Mutating a minibinder against an Aha1-like domain

A phenylalanine at the end of a short helix, with tryptophans clustered around it, marks this site on the Activator of Hsp90 ATPase homologue 1/2-like C-terminal domain-containing protein from the Terrabacteria group. A long helix rich in charged residues runs alongside.

The target: MAFPDRIERTVEIAHPPAKVWAALTTAEGLSAWFGNEAGIDLRPGGSAWMKWEGGHTADMRVERVEEPTVFGFTWRMAELPEDDPRRTYVEFTLEPVSTGTRLTVVETGFAQLTDEVHRKEYDGHTEGWARELGELVDHLDAAA

The starting 63-residue minibinder: EPLLSREDVLEILREQDGPGFQEDIRERLAAYDAGELESPDAIFQSSPFMMAIARRKLRRKRR

Folding the sequences together gives this model.
């Protein structure tokens, strides 16, 4: 069975787009809900990263910045060999709504993978975004 | 020295409501018990999302 190329998830956040934007695009923001440490050069072609205890790192390349509505980056899938160049593309879209912000994450590029790696990465990222967007909402609600 | 104990992994597993995460943690815990992973920390080092689960557990342990 072929797995889809694309993950999409939308959450409603009771905070203005500028606040949601900062949580996604600053070192302080990213390290509050997702990683232990983070850094980001917020421009197309800029480098970004998140780090966890034990020295593990997610390395990202910033691809798209349209403040405060669109932020996109690419990253490697962690289970691929170190010399594998394949990346997926992650794009956050922030839509202002009367109650705050509608945030959508889309990740594409899973069709580049072979059967076994594709299933593991696709499933892991699907559950991962569901959980981490919940953590983002909880972080913003607590900081308010 | 490992950041997580085997007991910490069992607590994490009991708390997961995502069936894919539960299955992955069980498989990797079995690999650890078989000597194929060197520490319980390695169970979560397979993706940013798994590392984020470990991060939350460590933060709760430290209050």
């Amino acid at each position: 069975m072929a797995f889809p190329d694309r993950i999409e998830r939308t959450v409603e956040i009771a905070h203005p787009p500028a606040k949601v934007w900062a949580a996604l695009t600053t070192a302080e923001g990213l390290s509050a809900w997702f990683g232990n440490e983070a850094g980001i050069d917020l421009r197309p072609g800029g480098s970004a990263w998140m780090k966890w205890e034990g020295g593990h790192t997610a390395d990202m390349r910033v691809e798209r910045v349209e403040e405060p509505t669109v932020f996109g980056f690419t990253w490697r899938m962690a289970e691929l060999p170190e010399d594998d160049p394949r990346r997926t593309y992650v794009e956050f879209t922030l839509e202002p709504v009367s109650t705050g912000t509608r945030l959508t994450v889309v990740e594409t590029g899973f069709a580049q993978l072979t059967d076994e790696v594709h299933r593991k990465e696709y499933d892991g990222h699907t559950e991962g975004w569901a959980r981490e967007l919940g953590e983002l909402v909880d972080h913003l609600d607590a900081a308010a | 020295e490992p950041l997580l104990s085997r007991e910490d992994v069992l607590e994490i597993l009991r708390e997961q409501d995502g069936p894919g995460f539960q299955e992955d943690i069980r498989e990797r815990l079995a690999a650890y018990d078989a000597g194929e992973l060197e520490s319980p920390d390695a169970i979560f080092q397979s993706s940013p999302f798994m590392m984020a689960i470990a991060r939350r557990k460590l933060r709760r342990k430290r209050r």

All structures and binding effects here were computed, and none was measured. Each candidate was made from the baseline, the best design up to that point, and compared with it.

On a quick pass, F49->V was predicted to hurt binding badly. The binder's F49, in helix 4, had filled a pocket formed by the target's F34, W75, H125, G128, W129 and E132. With valine there was no reliable pose, probably because a short, branched side chain cannot fill the space of a ring.

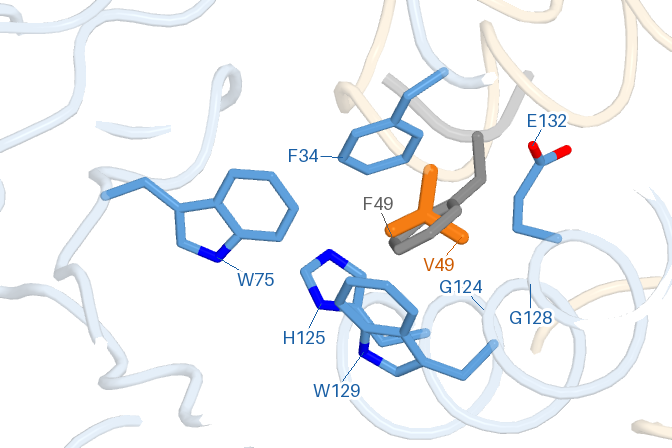
F49->V near target F34, W75 and W129, with the old side chain gray, the new one orange and target residues blue. Dashes in these pictures mark polar contacts in a single prediction; a bond that most other predictions lack is treated as absent in the text.

The S47->F change also caused a large predicted loss. This serine, in the loop just before helix 4, only grazed the target's A78. The mutant could not be placed with confidence, and I suspect there was no room for a ring.

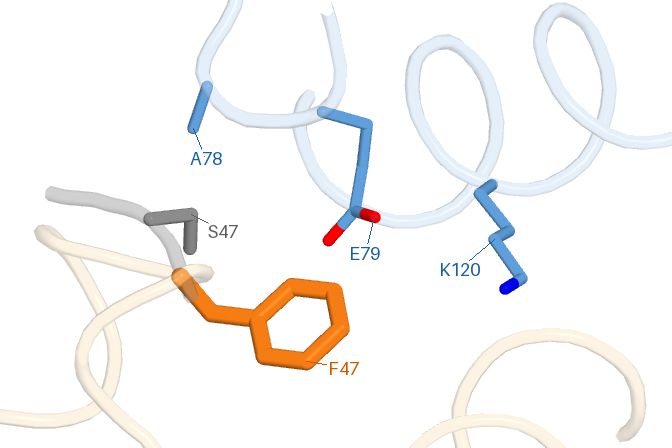
S47->F near target A78, E79 and K120.

Introducing R56->A brought a steep decline in predicted binding. From helix 4, the arginine had formed salt bridges with the target's E132 and E135, despite lying against the like-charged R131. Alanine made no lasting contact, and binder Q45 lost its hydrogen bond to target H56. A new bridge from binder R59 to target E135 apparently could not compensate.

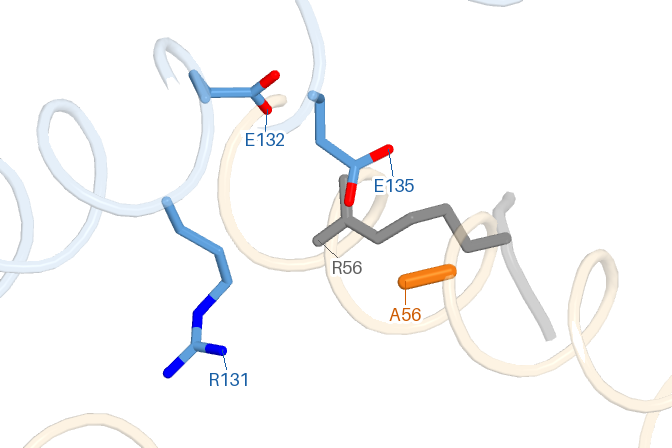
R56->A beside target R131, E132 and E135.

At first look, F49->L seemed very damaging to modelled binding. Leucine is larger than valine and still hydrophobic, yet it too left the pose uncertain. The target's aromatic pocket probably needs the flat face and reach of phenylalanine.

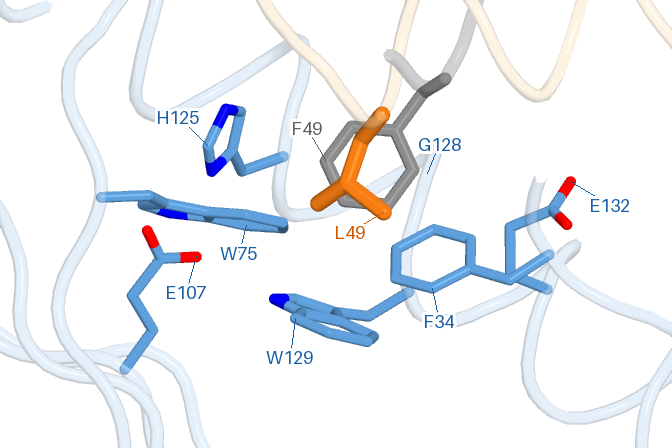
F49->L among target F34, W75, H125 and W129.

The G18->A change hurt predicted binding. This loop glycine had scarcely met the target's E127, whereas alanine packed against it. The added contact does not explain the loss, though the loop may need a backbone shape that glycine adopts more easily.

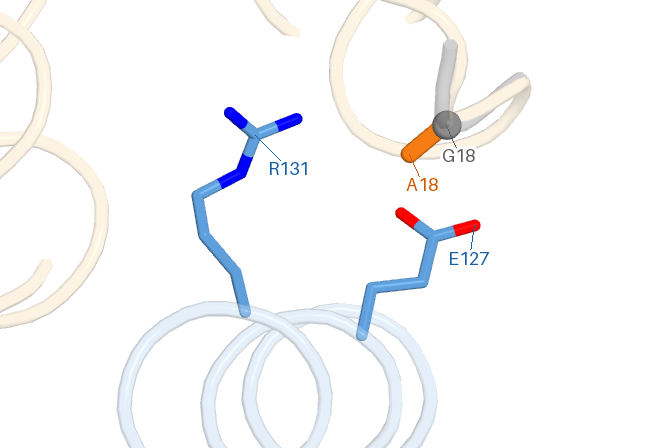
G18->A near target E127 and R131.

Putting in R55->E gave no real shift in predicted binding. This helix 4 arginine had hydrogen-bonded to the backbone of target S31, A32 and G35. Glutamate lost those bonds but kept the packing on target N36 and W52 and found a hydrogen bond to the backbone of target E53. That may have offset both the loss and the nearness of E53's negative charge. Arginine stayed.

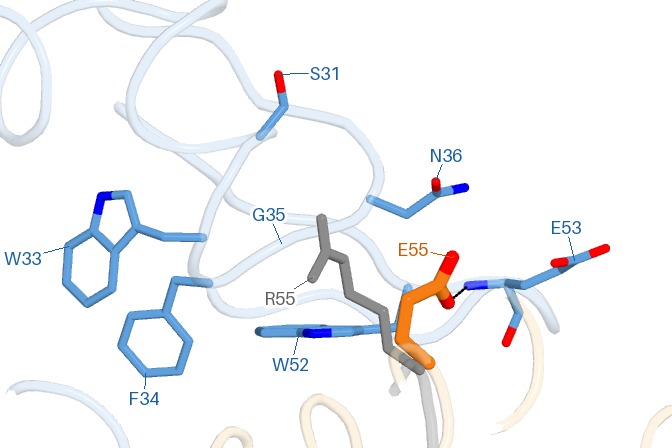
R55->E near target G35, N36, W52 and E53.

A quick pass on Q45->Y suggested that it helped binding, and it became the baseline. The loop glutamine had both packed on the target's H56 and hydrogen-bonded to it. Tyrosine kept only the packing, so a broad ring against the histidine was probably worth more than the bond.

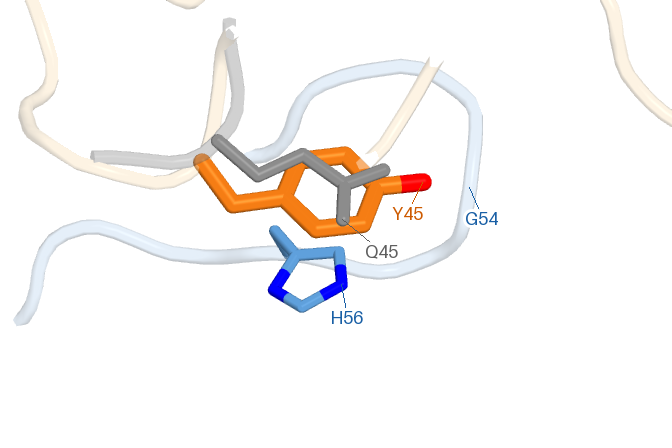
Q45->Y beside target G54 and H56.

The D24->K change weakened predicted binding. In helix 2, the aspartate had sat near the target's E79, and lysine turned that repulsion into a salt bridge. The contacts therefore do not account for the result, although exposed salt bridges often contribute little.

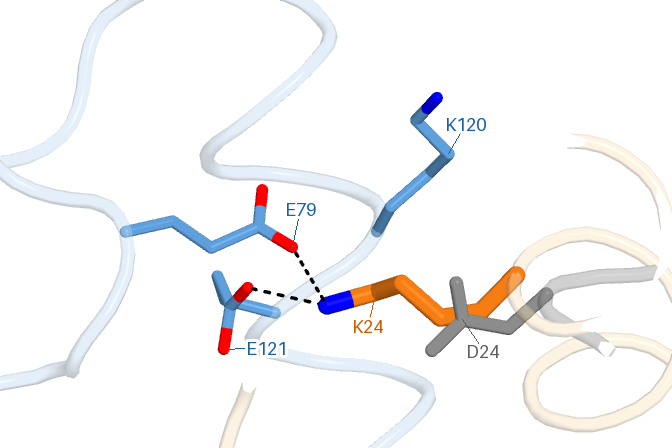
D24->K near target E79, K120 and E121.

With R56->Q came a large drop in predicted binding. Glutamine hydrogen-bonded to the target's R131 and E135, but the salt bridges to E132 and E135 were gone, and binder F21 no longer packed on R131. Taken with the alanine result, this suggested that the positive charge mattered.

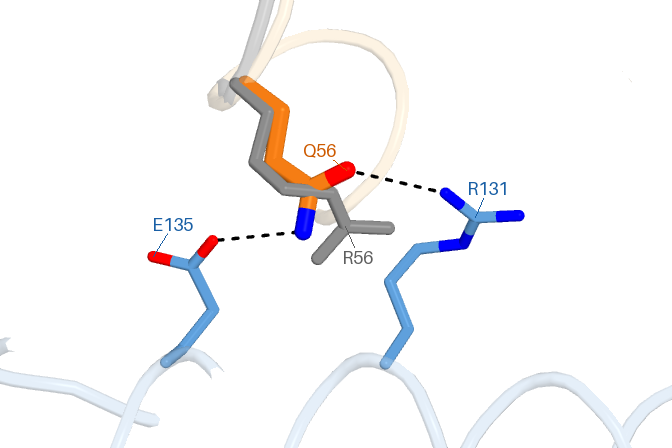
R56->Q near target R131 and E135, with the old binder laid onto the new pose.

On a first reading, R56->P looked very harmful to predicted binding, and no dependable pose emerged. Proline removes the charge that paired with the target's glutamates, and it probably disrupted helix 4 as well.

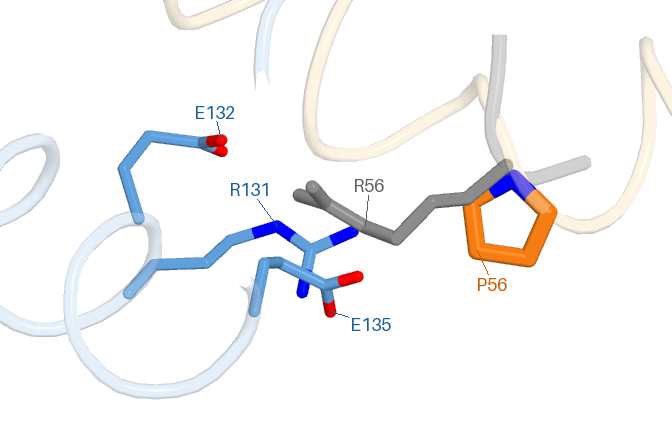
R56->P beside target R131, E132 and E135.

The L58->Y change reduced predicted binding. This helix 4 leucine had only brushed the target's E53. Tyrosine packed on it, and binder R55 gained a hydrogen bond to target N36, so the contacts offer no clear reason for the decline.

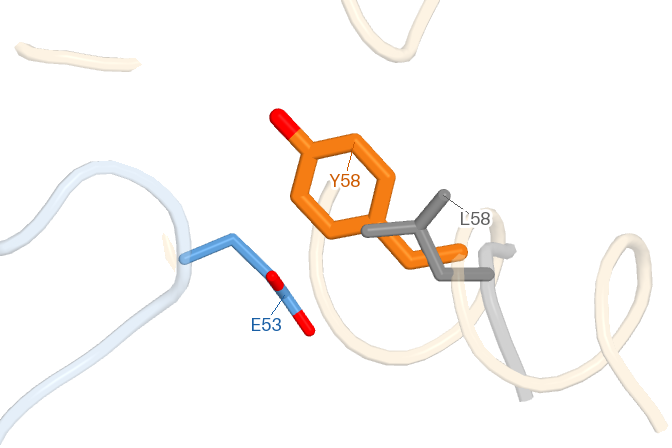
L58->Y next to target E53.

Introducing G20->A improved predicted binding, and it joined Y45 in the baseline. Alanine preserved the glycine's backbone hydrogen bond to the target's E127 and added packing on D123 and E127. Unlike G18, this position lies within helix 2, where a methyl group could plausibly steady the helix while filling a small gap.

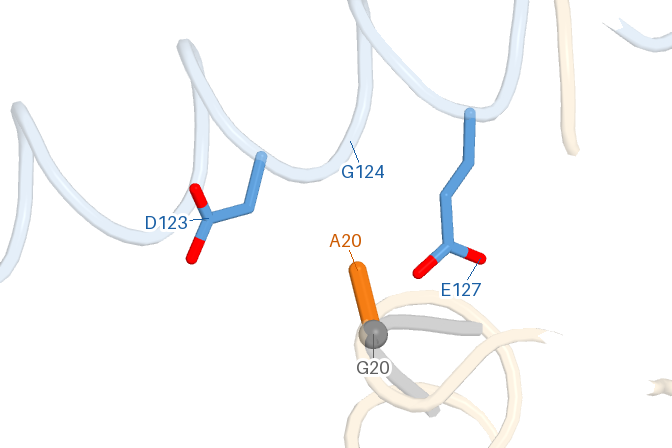
G20->A against target D123, G124 and E127.

A quick look at R55->M pointed to weaker modelled binding. Methionine still packed on the target's N36 and W52 but lost arginine's hydrogen bonds to the target backbone. Binder R56 gained a bond to the backbone of target W33 but left R131, and binder P48 lost contact with target A58. Since glutamate had been tolerated, the missing feature was probably hydrogen bonding more than positive charge.

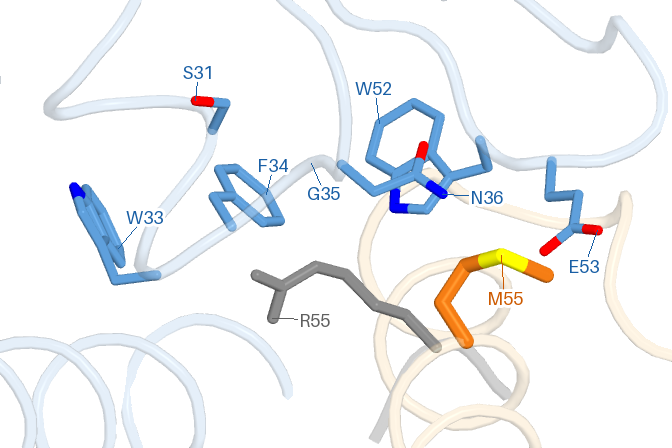
R55->M near target S31, G35, N36 and W52.

The I43->V change was neutral for predicted binding and was not kept. Neither side chain at this helix 3 position made a persistent contact with the target, which fits the lack of effect.

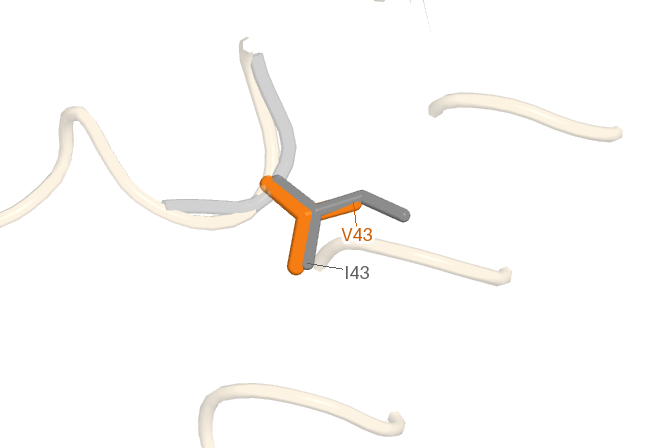
I43->V, with no target residue close enough to draw.

Bringing in E38->D likewise left predicted binding about the same, and the baseline stood. This loop position stayed clear of the target before and after, and the mutation preserved its charge.

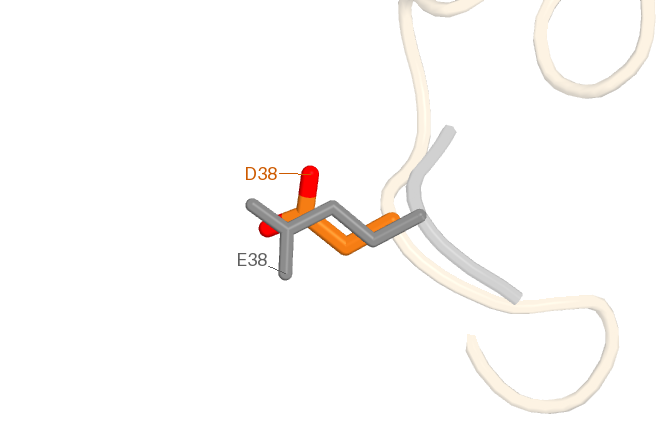
E38->D, with no target residue within drawing distance.

On a quick pass, F21->Y was predicted to hurt binding severely. The helix 2 phenylalanine had lain across the target's G124, E127, G128 and R131, where the glycines let a ring approach the helix closely. Tyrosine kept the backbone bond to E127 and added a hydrogen bond to the backbone of G128, but lost the packing on G124. Its hydroxyl may have shifted the ring out of a snug fit.

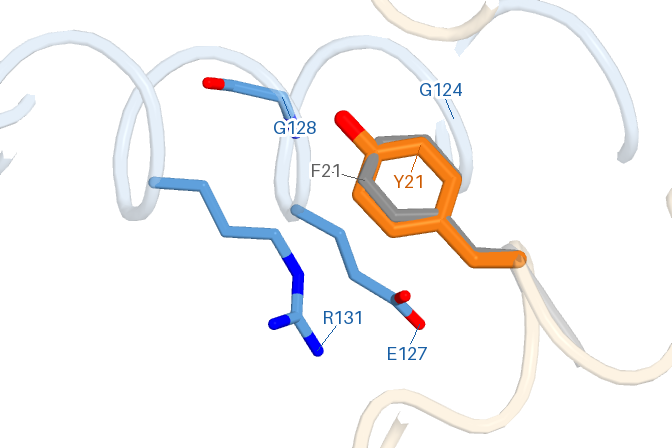
F21->Y over target G124, E127, G128 and R131.

The Y45->L change lowered predicted binding. Leucine still packed on the target's H56, and binder R28 gained a salt bridge to target E79. With both glutamine and leucine falling short of tyrosine, the aromatic ring seemed the likeliest advantage.

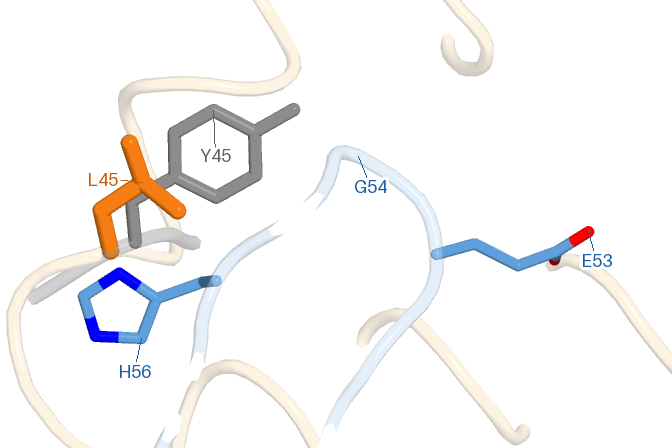
Y45->L near target E53, G54 and H56.

Introducing A52->R produced a sharp fall in predicted binding. The helix 4 alanine had rested on the target's F34. Arginine kept that contact, hydrogen-bonded to the backbone of target W33 and F34, and bridged to E132 and E135. Its neighbours shifted, however: binder P48, R55 and R56 lost their packing on target A58, backbone bond to A32 and packing on E135, respectively, though R55 and L58 found new contacts. The large side chain probably crowded the helix and competed with R56 for the glutamates.

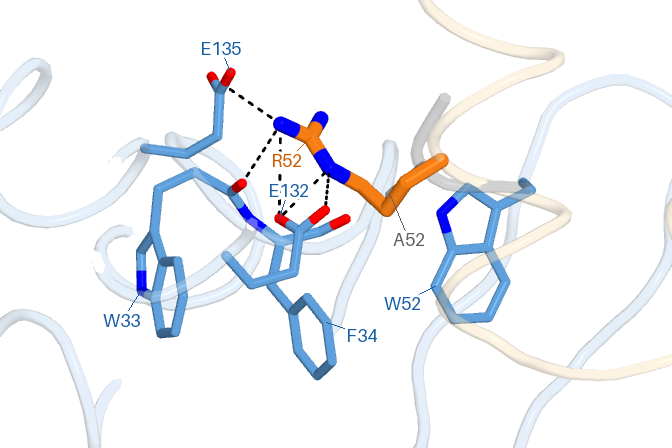
A52->R among target W33, F34, E132 and E135.

The best design overall carried G20->A/Q45->Y. It had a confidently modelled interface and was predicted to bind far better than the starting design.

Its sequence: EPLLSREDVLEILREQDGPAFQEDIRERLAAYDAGELESPDAIFYSSPFMMAIARRKLRRKRR

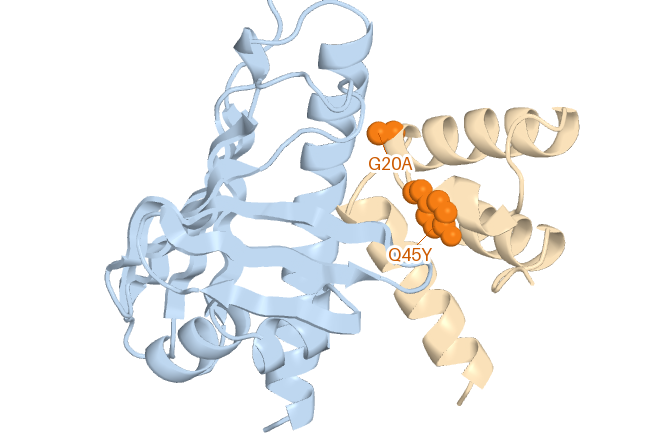
The final complex, with the target pale blue, the binder pale orange and the G20->A/Q45->Y side chains as orange spheres.

For this target, the predictions favored a binder anchored by phenylalanines, with F49 in the pocket of target F34, W75 and W129, and F21 flat over target G124 and G128. They favored arginine at binder position 56 to meet target E132 and E135, an aromatic ring at 45 against target H56, and alanine at 20 and 52, where the surfaces come close. Position 55 appeared to need a long side chain that could hydrogen-bond to the target backbone, with either charge tolerated. Binder P48 and M51 also packed on the target's aromatic patch, but they were never varied.

The predictions argued against aliphatic replacements at binder position 49, a hydroxyl on the ring at 21, loss of the charge at 56, bulk at 47 or 52, and alanine in place of the loop glycine at 18. Extra contacts at the rim, as at 24 and 58, came with weaker predicted binding, so a new salt bridge or hydrogen bond was not in itself a sign of a better design.